Side-chain replacements in a nanobody against glutaredoxin

The target is glutaredoxin: METIDKIKQQIAENTILLYMKGSPKLPSCGFSSQASQALMACGEKFAYVDILQNPDIRAELPKYAQWPTFPQLWVEGELIGGCDIILEMFQKGELQPLIKEAAARNEGDAE

The starting nanobody, numbered sequentially along the chain, is: QVQLQESGGGLVQAGGSLKLSCTASGLTVSDNDMGWFRQIARKKREFVASIDGDDGFTNYLDSVKGRFIISRDDAKNTLYLQMNSLKPEDTAVYYCAAMVLYLTRDGYRAAFYWGQGTQVTVSS

Co-folded model of the target and the binder:
């Protein structure tokens, strides 16, 4: 399977997806640590991909996304942003509603 | 305060070379994710090249891979973009960029900093 096809599948199959260095329980850099903590505080399940364990994705995703840094938050097939945008939205109280509404649409439960 | 200053742009014939420099203050180039973007007239700014602050992993836009080389000089706190085999379609304003994570009294913040840009013009 081509790496780009794997990326498209991950984004399509996961309503809330975080590409990061490490995992939410053991992040490998400060950017990934802060972004994953903010996302976890939103209280919904999300998928992640550790790009250090997936070097093919690490090399290809920046070209596909047109954005070179990690983490990257993808919601309902759209790139929301990297660490700066995630933290800004979290601090403004905008991230949790975005995440809750996306999760609700995927599960069919209205909020 | 974080400041990024680009230099080295100019006019060059197709097939020629230029080396862009980005001198940083308020951050350490080798400790941060750094990159080059470009803006072709009437288009969105596009990613060109990046170098990872943790391990030096590099990424390139496919159309520049093999022609452009991103690098850094820790002693001069400077990011470089060596541009070889230049084509008229490489004509753009080139921007240096950095992502910085910092701690404030209210917690962690992240910011993306841009330089002022340097014009590269490639004549046919």
């Amino acid at each position: 399977m081509e790496t780009i096809d794997k990326i498209k599948q991950q984004i399509a199959e996961n309503t809330i997806l975080l590409y990061m260095k490490g995992s939410p329980k053991l992040p490998s850099c400060g950017f990934s640590s802060q972004a994953s903590q903010a996302l976890m505080a939103c209280g919904e399940k999300f998928a992640y991909v550790d790009i250090l364990q997936n070097p093919d994705i690490r090399a290809e995703l920046p070209k596909y996304a047109q954005w070179p840094t990690f983490p990257q938050l993808w919601v309902e097939g759209e790139l929301i942003g990297g660490c700066d945008i995630i933290l800004e939205m979290f601090q403004k109280g905008e991230l949790q509603p975005l995440i809750k509404e996306a999760a609700a649409r995927n599960e069919g439960d209205a909020e | 305060q974080v400041q990024l200053q680009e230099s080295g742009g100019g006019l060059v014939q197709a097939g020629g070379s230029l080396k862009l420099s980005c001198t940083a203050s308020g951050l350490t180039v080798s400790d941060n994710d750094m990159g080059w973007f470009r803006q072709i007239a009437r288009k969105k700014r596009e990613f060109v090249a990046s170098i990872d602050g943790d391990d030096g992993f590099t990424n390139y836009l496919d159309s520049v891979k093999g022609r452009f080389i991103i690098s850094r000089d820790d002693a001069k706190n400077t990011l470089y973009l060596q541009m070889n085999s230049l084509k008229p379609e490489d004509t753009a304003v080139y921007y240096c960029a950095a992502m910085v994570l910092y701690l404030t009294r209210d917690g962690y913040r992240a910011a993306f900093y841009w330089g002022q840009g340097t014009q590269v013009t490639v004549s046919s």

Every structure and outcome described here comes from computation, and none has been measured.

The first variant carries D54S in CDR2 and F112W in CDR3, and the predicted effect is beneficial. The larger ring at 112 rests against target T69 instead of W67, while binder F37 and S50 lose contacts with the same loop. Serine at 54 gives up a salt bridge to target K21. This variant alone cannot show which replacement is responsible, but it becomes the parent.

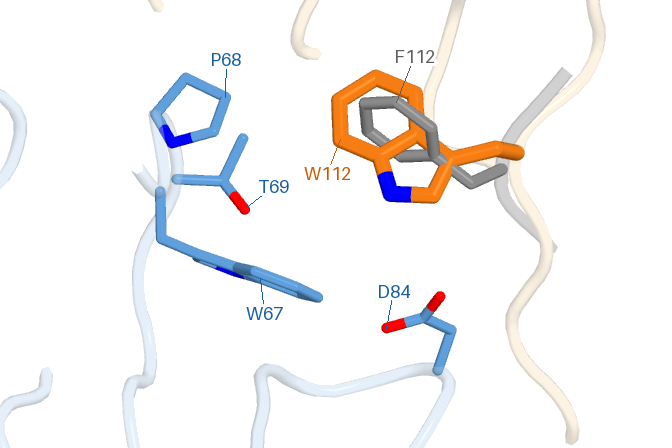
F112W beside target W67, P68, T69 and D84, with the old side chain gray, the new one orange and target residues blue. In every panel, a dashed line is a polar contact in that particular model; only those that persist from model to model count as bonds in the text.

Against this parent, the variant with D55N and F57H in CDR2 is predicted to bind far more weakly. In the parent, D55 forms a salt bridge with target R58, and F57 lies against R58 and A59. The replacements remove a charge and make the ring smaller and more polar. No reliable complex emerges, and either could be the cause.

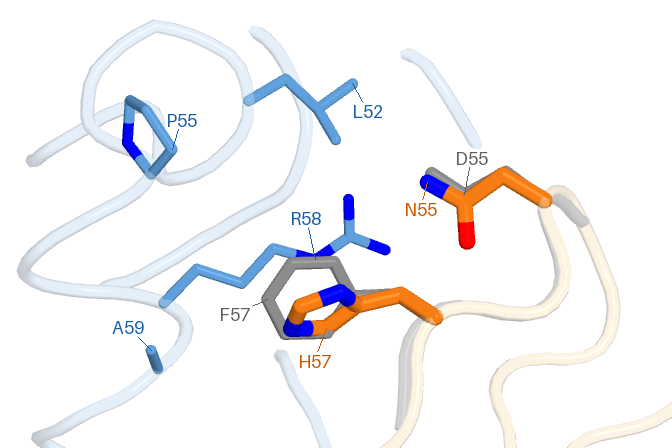
F57H and D55N, laid onto the parent's pose, near target L52, P55, R58 and A59.

The binder bearing the reversion W112F is expected to engage the target far less tightly than the parent does. Its placement becomes uncertain, whereas W112 sits against target T69. Since only D54S now separates this variant from the start, the earlier gain can be traced to tryptophan, perhaps through its broader surface.

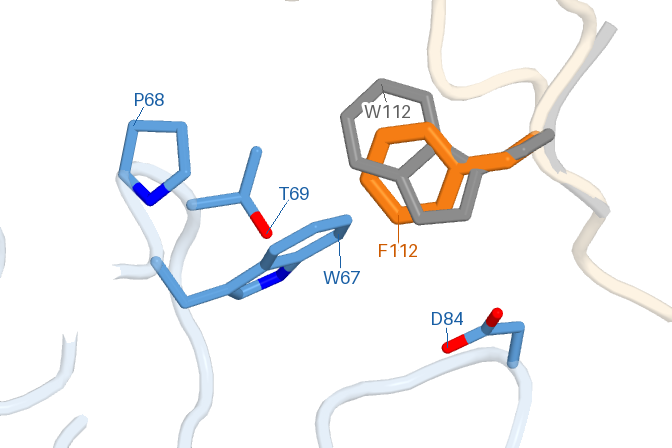
W112F with target W67, P68, T69 and D84.

With D33R in CDR1, the binder is a much weaker predicted hit than the parent. D33 only grazes target K21, T69 and F70, and the variant has no dependable pose. A long, positive side chain near that lysine is plausibly unwelcome, so even a lightly engaged position can restrict what fits.

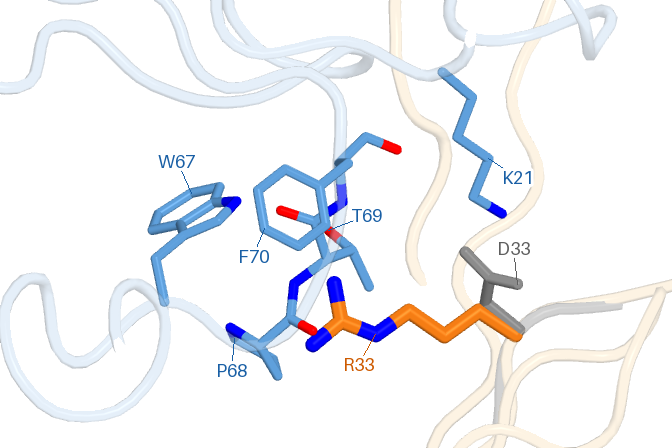
D33R, laid onto the parent's pose, near target K21, P68, T69 and F70.

F57L probably makes binding far looser than the parent's, according to the prediction. The phenyl ring covers R58 and A59 on a target helix, and with leucine the binder finds no settled position. Hydrophobicity alone seems insufficient here, perhaps because a flat ring lies against arginine better than a branched chain does.

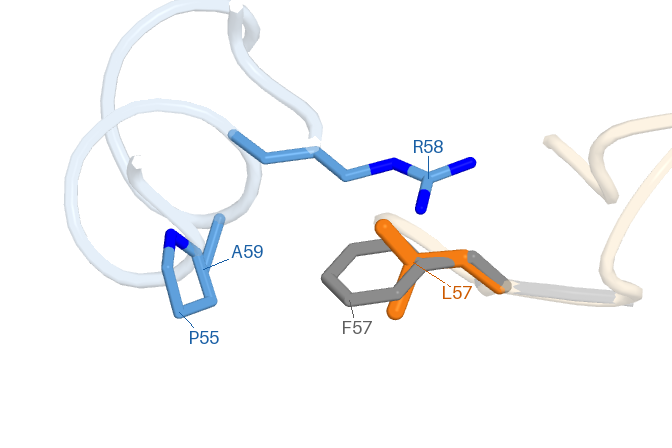
F57L, laid onto the parent's pose, near target P55, R58 and A59.

The variant combining L101V and Y108E in CDR3 is computed to be strongly detrimental. In the parent, L101 nestles against target G30, F31 and Q34, and Y108 also meets Q34. Valine shortens the reach and glutamate exchanges a ring for a charge, so either might undermine this patch. The new complex is too uncertain to inspect.

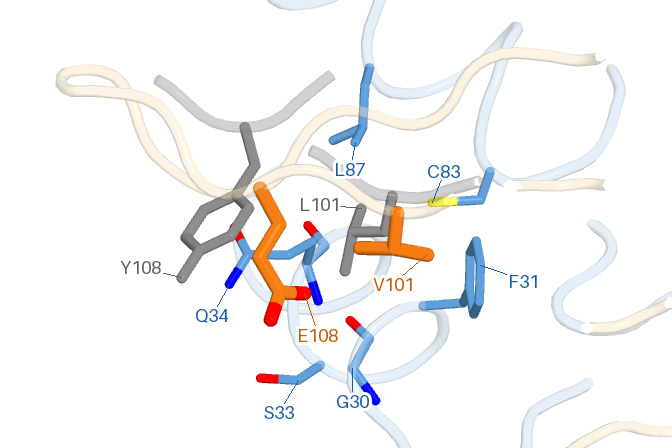
L101V and Y108E, laid onto the parent's pose, near target G30, F31, Q34 and L87.

Compared with the parent, the D55M variant is predicted to bind far more weakly. Methionine cannot keep the salt bridge to target R58, and no convincing pose remains. Because this replacement comes alone, it shows that aspartate at 55 matters, most likely for its charge.

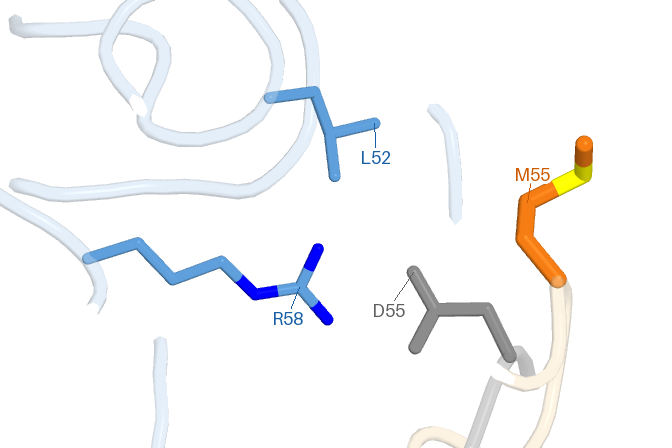
D55M with target L52 and R58.

The binder bearing F57Y and L101K is modelled as engaging the target far less tightly than the parent does. Tyrosine adds a hydroxyl to the ring that covers target R58 and A59, and lysine brings a charge to the largely nonpolar spot at target G30 and F31. Without a trustworthy pose, their effects cannot be separated.

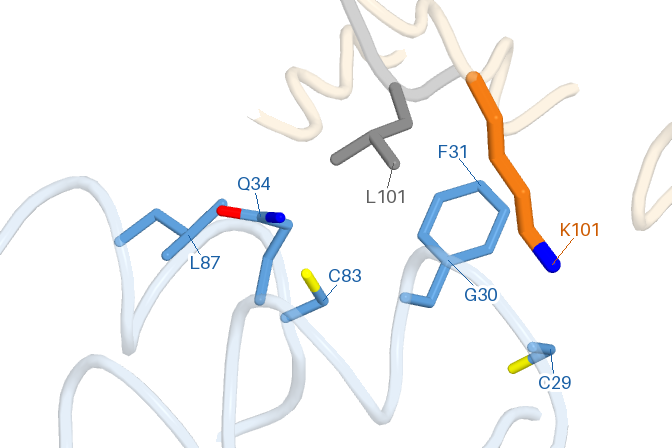
L101K, laid onto the parent's pose, near target G30, F31, Q34 and C83.

With F57Y and L101F, the binder is a weaker predicted hit than the parent. The pose is again unreliable, but the loss is smaller than with lysine at 101, which suggests that the surface around target F31 prefers a nonpolar partner. The remaining deficit could come from the bulk of binder F101 or from Y57.

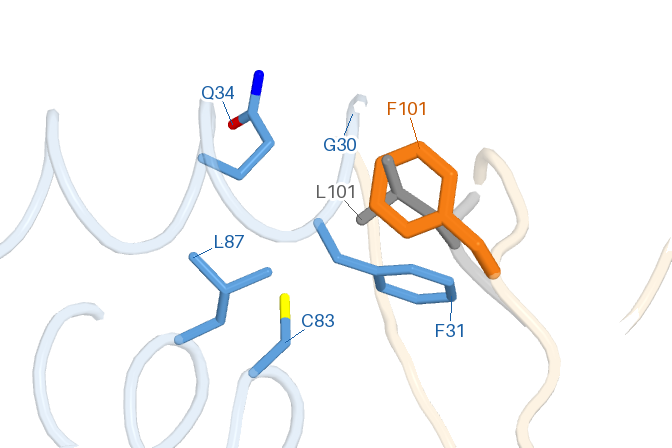
L101F with target G30, F31, Q34, C83 and L87.

The pair D55W and D106S is expected to leave binding far looser than the parent's. Binder D106, in CDR3, only brushes target Q91, whereas D55 pairs with target R58. The variant cannot be placed reliably. Given the result with methionine, the lost salt bridge is the likelier cause, though serine is not tested alone.

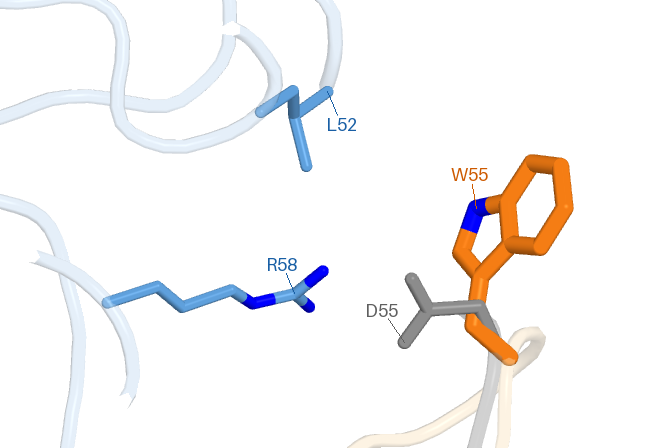
D55W, laid onto the parent's pose, near target L52 and R58.

The S54D variant receives a favorable prediction. Where serine hardly reaches target K21, aspartate restores the salt bridge, a natural match for a lysine. The first variant thus appears to have improved despite D54S, which shows how a helpful replacement can hide a costly one. The new parent keeps D54 and W112.

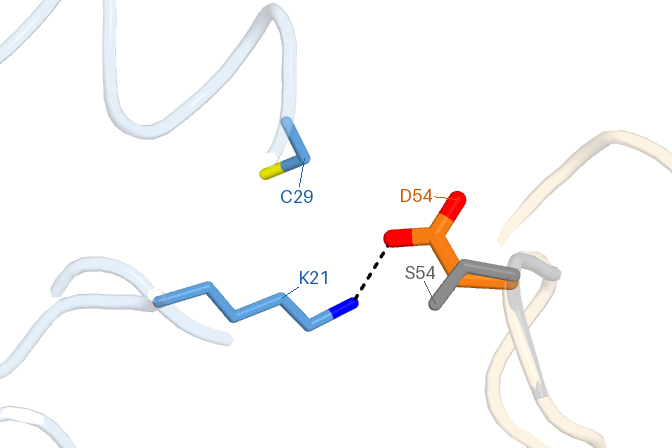
S54D with target K21 and C29.

Set against the new parent, the W112H variant is predicted to bind more weakly. Histidine leaves target T69, settles against W67 and hydrogen-bonds to D84. Elsewhere, binder F47 gains a backbone hydrogen bond to target Q66, and binder D62 comes near the like-charged target E60. The added hydrogen bonds apparently do not make up for the smaller ring and possible repulsion.

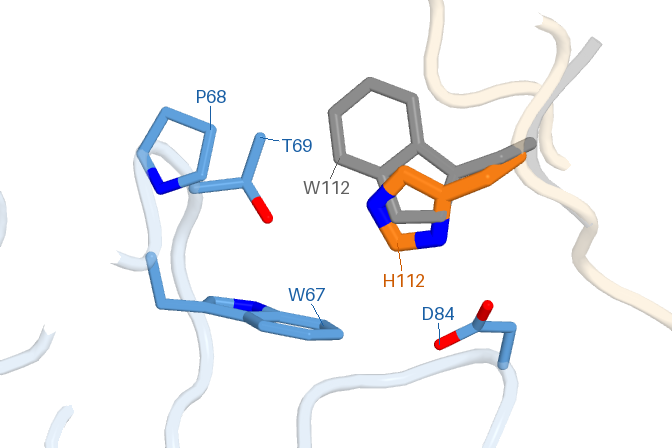
W112H with target W67, P68, T69 and D84.

The binder bearing S50V in CDR2 is expected to engage the target more tightly than the parent does. Both side chains touch target P68, but valine offers the proline ring a wholly nonpolar surface, which may suit it better. Binder F47, in the framework, also gains contacts with target P62 and Q66. This variant becomes the parent.

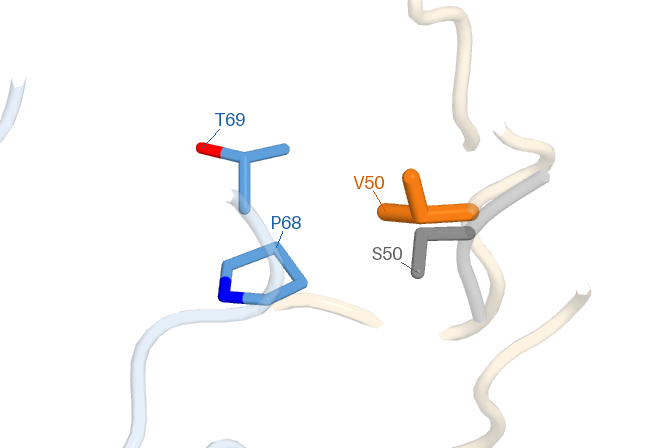
S50V with target P68 and T69.

With D33F in CDR1 and M99E in CDR3, the binder is a stronger predicted hit than the parent. Aspartate at 33 touches target T69, while phenylalanine covers both P68 and T69. Methionine at 99 lies against target F31 and D84; glutamate keeps the F31 contact but puts a like charge near D84. Binder F47 also reaches target K63, and binder N59 trades contact with target P62 for a hydrogen bond to the backbone of A59. The added ring is an appealing explanation, but neither replacement is isolated, and both pass into the new parent.

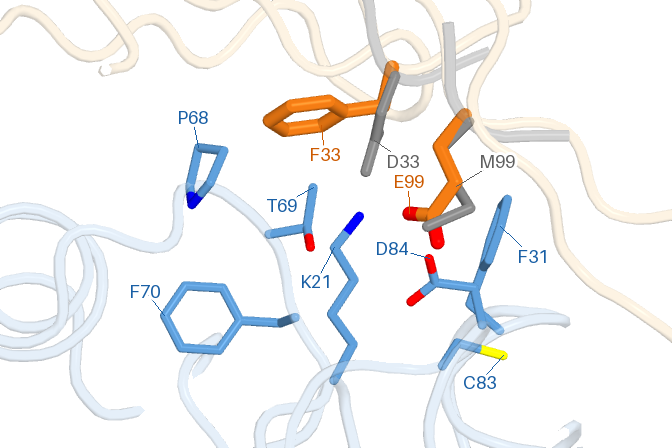
M99E and D33F with target F31, P68, T69 and D84.

V50A together with D55N probably binds far more loosely than the parent, according to the model. Alanine offers less surface to target P68, and asparagine lacks the charge that pairs with target R58. No credible pose results. Both may contribute, although every variant lacking D55 has fared badly.

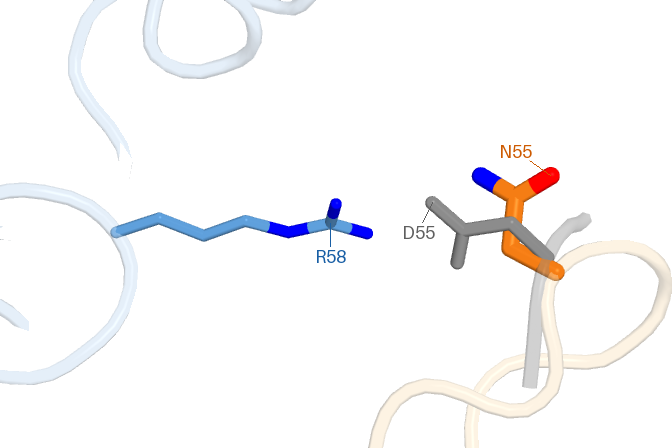
D55N, laid onto the parent's pose, near target R58.

For the variant with V50T and Y108M, the predicted effect is inconsequential. Threonine makes only faint contact with target P68, methionine takes over the tyrosine's contact with target Q34, and binder D106 loses a hydrogen bond to target Q91. An aromatic ring seems dispensable at 108, although opposing effects could be cancelling. The parent is retained.

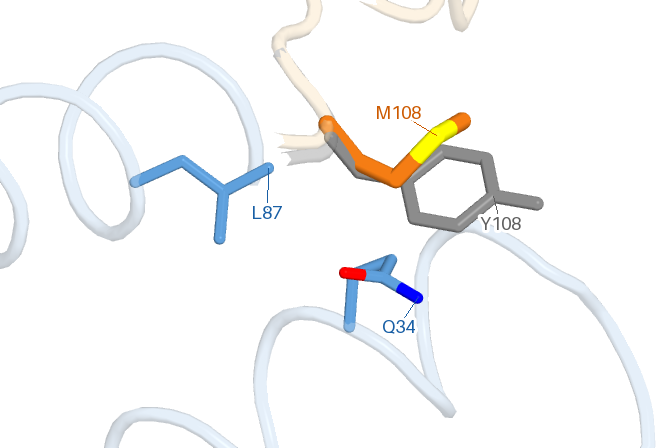
Y108M with target Q34 and L87.

The D106T variant and the parent are predicted to bind about equally. Threonine hydrogen-bonds to target Q91 just as aspartate does. Glutamine is neutral, so its partner presumably needs no charge, unlike the partner of target R58. The parent keeps D106.

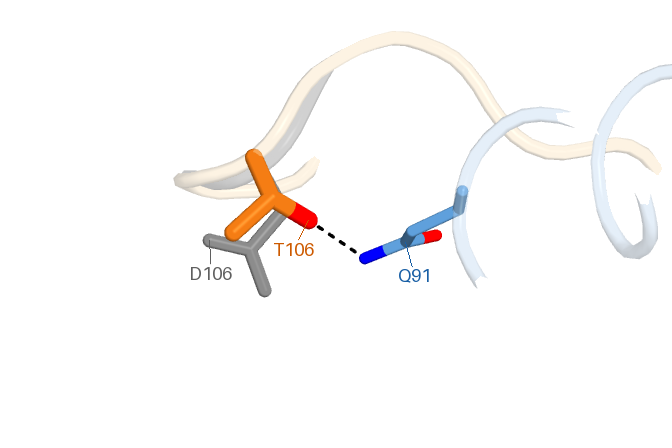
D106T with target Q91.

The binder bearing D54E and W112N is computed to engage the target far less tightly than the parent does. Glutamate keeps the charge that pairs with target K21 but lengthens the side chain, and asparagine removes the ring that meets target T69. The pose is unresolved. Earlier losses at 112 make asparagine the likelier cause, though glutamate may share the blame.

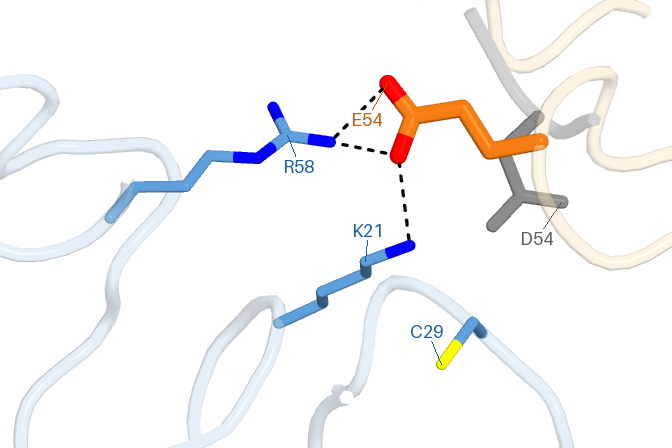
D54E, laid onto the parent's pose, near target K21, C29 and R58.

With R109S in CDR3, the binder is a predicted hit comparable to the parent. Arginine lies against target Q91 and hydrogen-bonds to it, whereas serine only skims L87 and Q91. The hydrogen bond from binder D106 to Q91 also disappears. These contacts seem to contribute little, and the parent is unchanged.

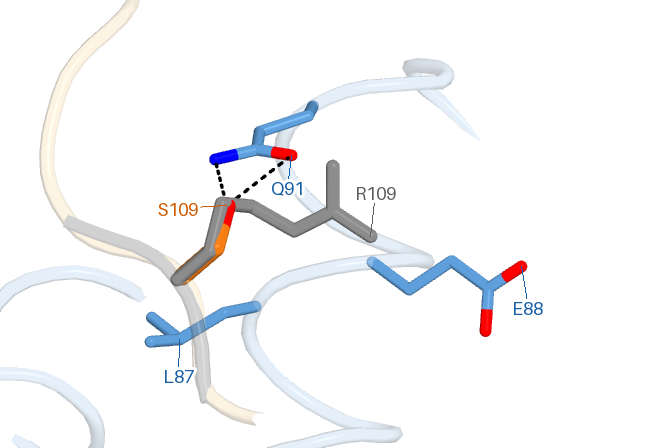
R109S with target L87, E88 and Q91.

The best design overall carries D33F, S50V, M99E and F112W. It has a confidently modelled interface and is predicted to bind far better than the starting nanobody.

Its sequence is: QVQLQESGGGLVQAGGSLKLSCTASGLTVSDNFMGWFRQIARKKREFVAVIDGDDGFTNYLDSVKGRFIISRDDAKNTLYLQMNSLKPEDTAVYYCAAEVLYLTRDGYRAAWYWGQGTQVTVSS

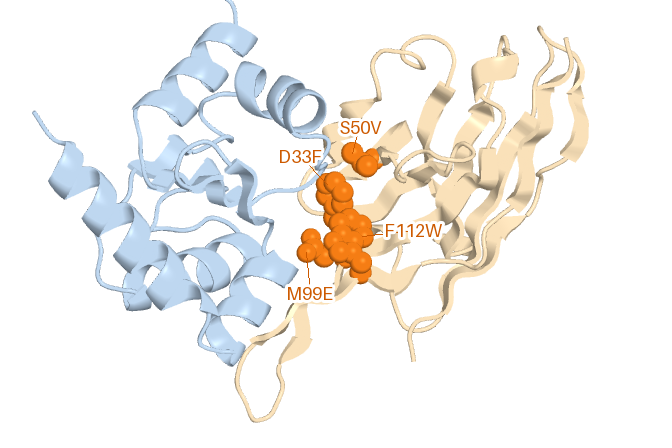
The final complex, with the target pale blue, the binder pale orange and side chains that differ from the start as orange spheres.

The predictions favor a binder that meets target K21 and R58 with acidic side chains, here D52, D54 and D55, and covers target R58 and A59 with phenylalanine at 57. Over the target's P68 and T69 loop they favor nonpolar and aromatic surface: tryptophan at 112, valine at 50 and, tested only alongside E99, phenylalanine at 33. Binder F37 and F47 add to that cover, and binder D62 pairs with target K63, though none of these three is varied. The patch at target G30, F31 and Q34 appears to suit leucine at 101, on evidence from paired replacements only.

The predictions argue against removing the charge at binder position 54 or 55, shrinking the ring at 112, or placing leucine at 57 or arginine at 33. Positions 106 and 109, which face target Q91, accept small polar side chains with little predicted change.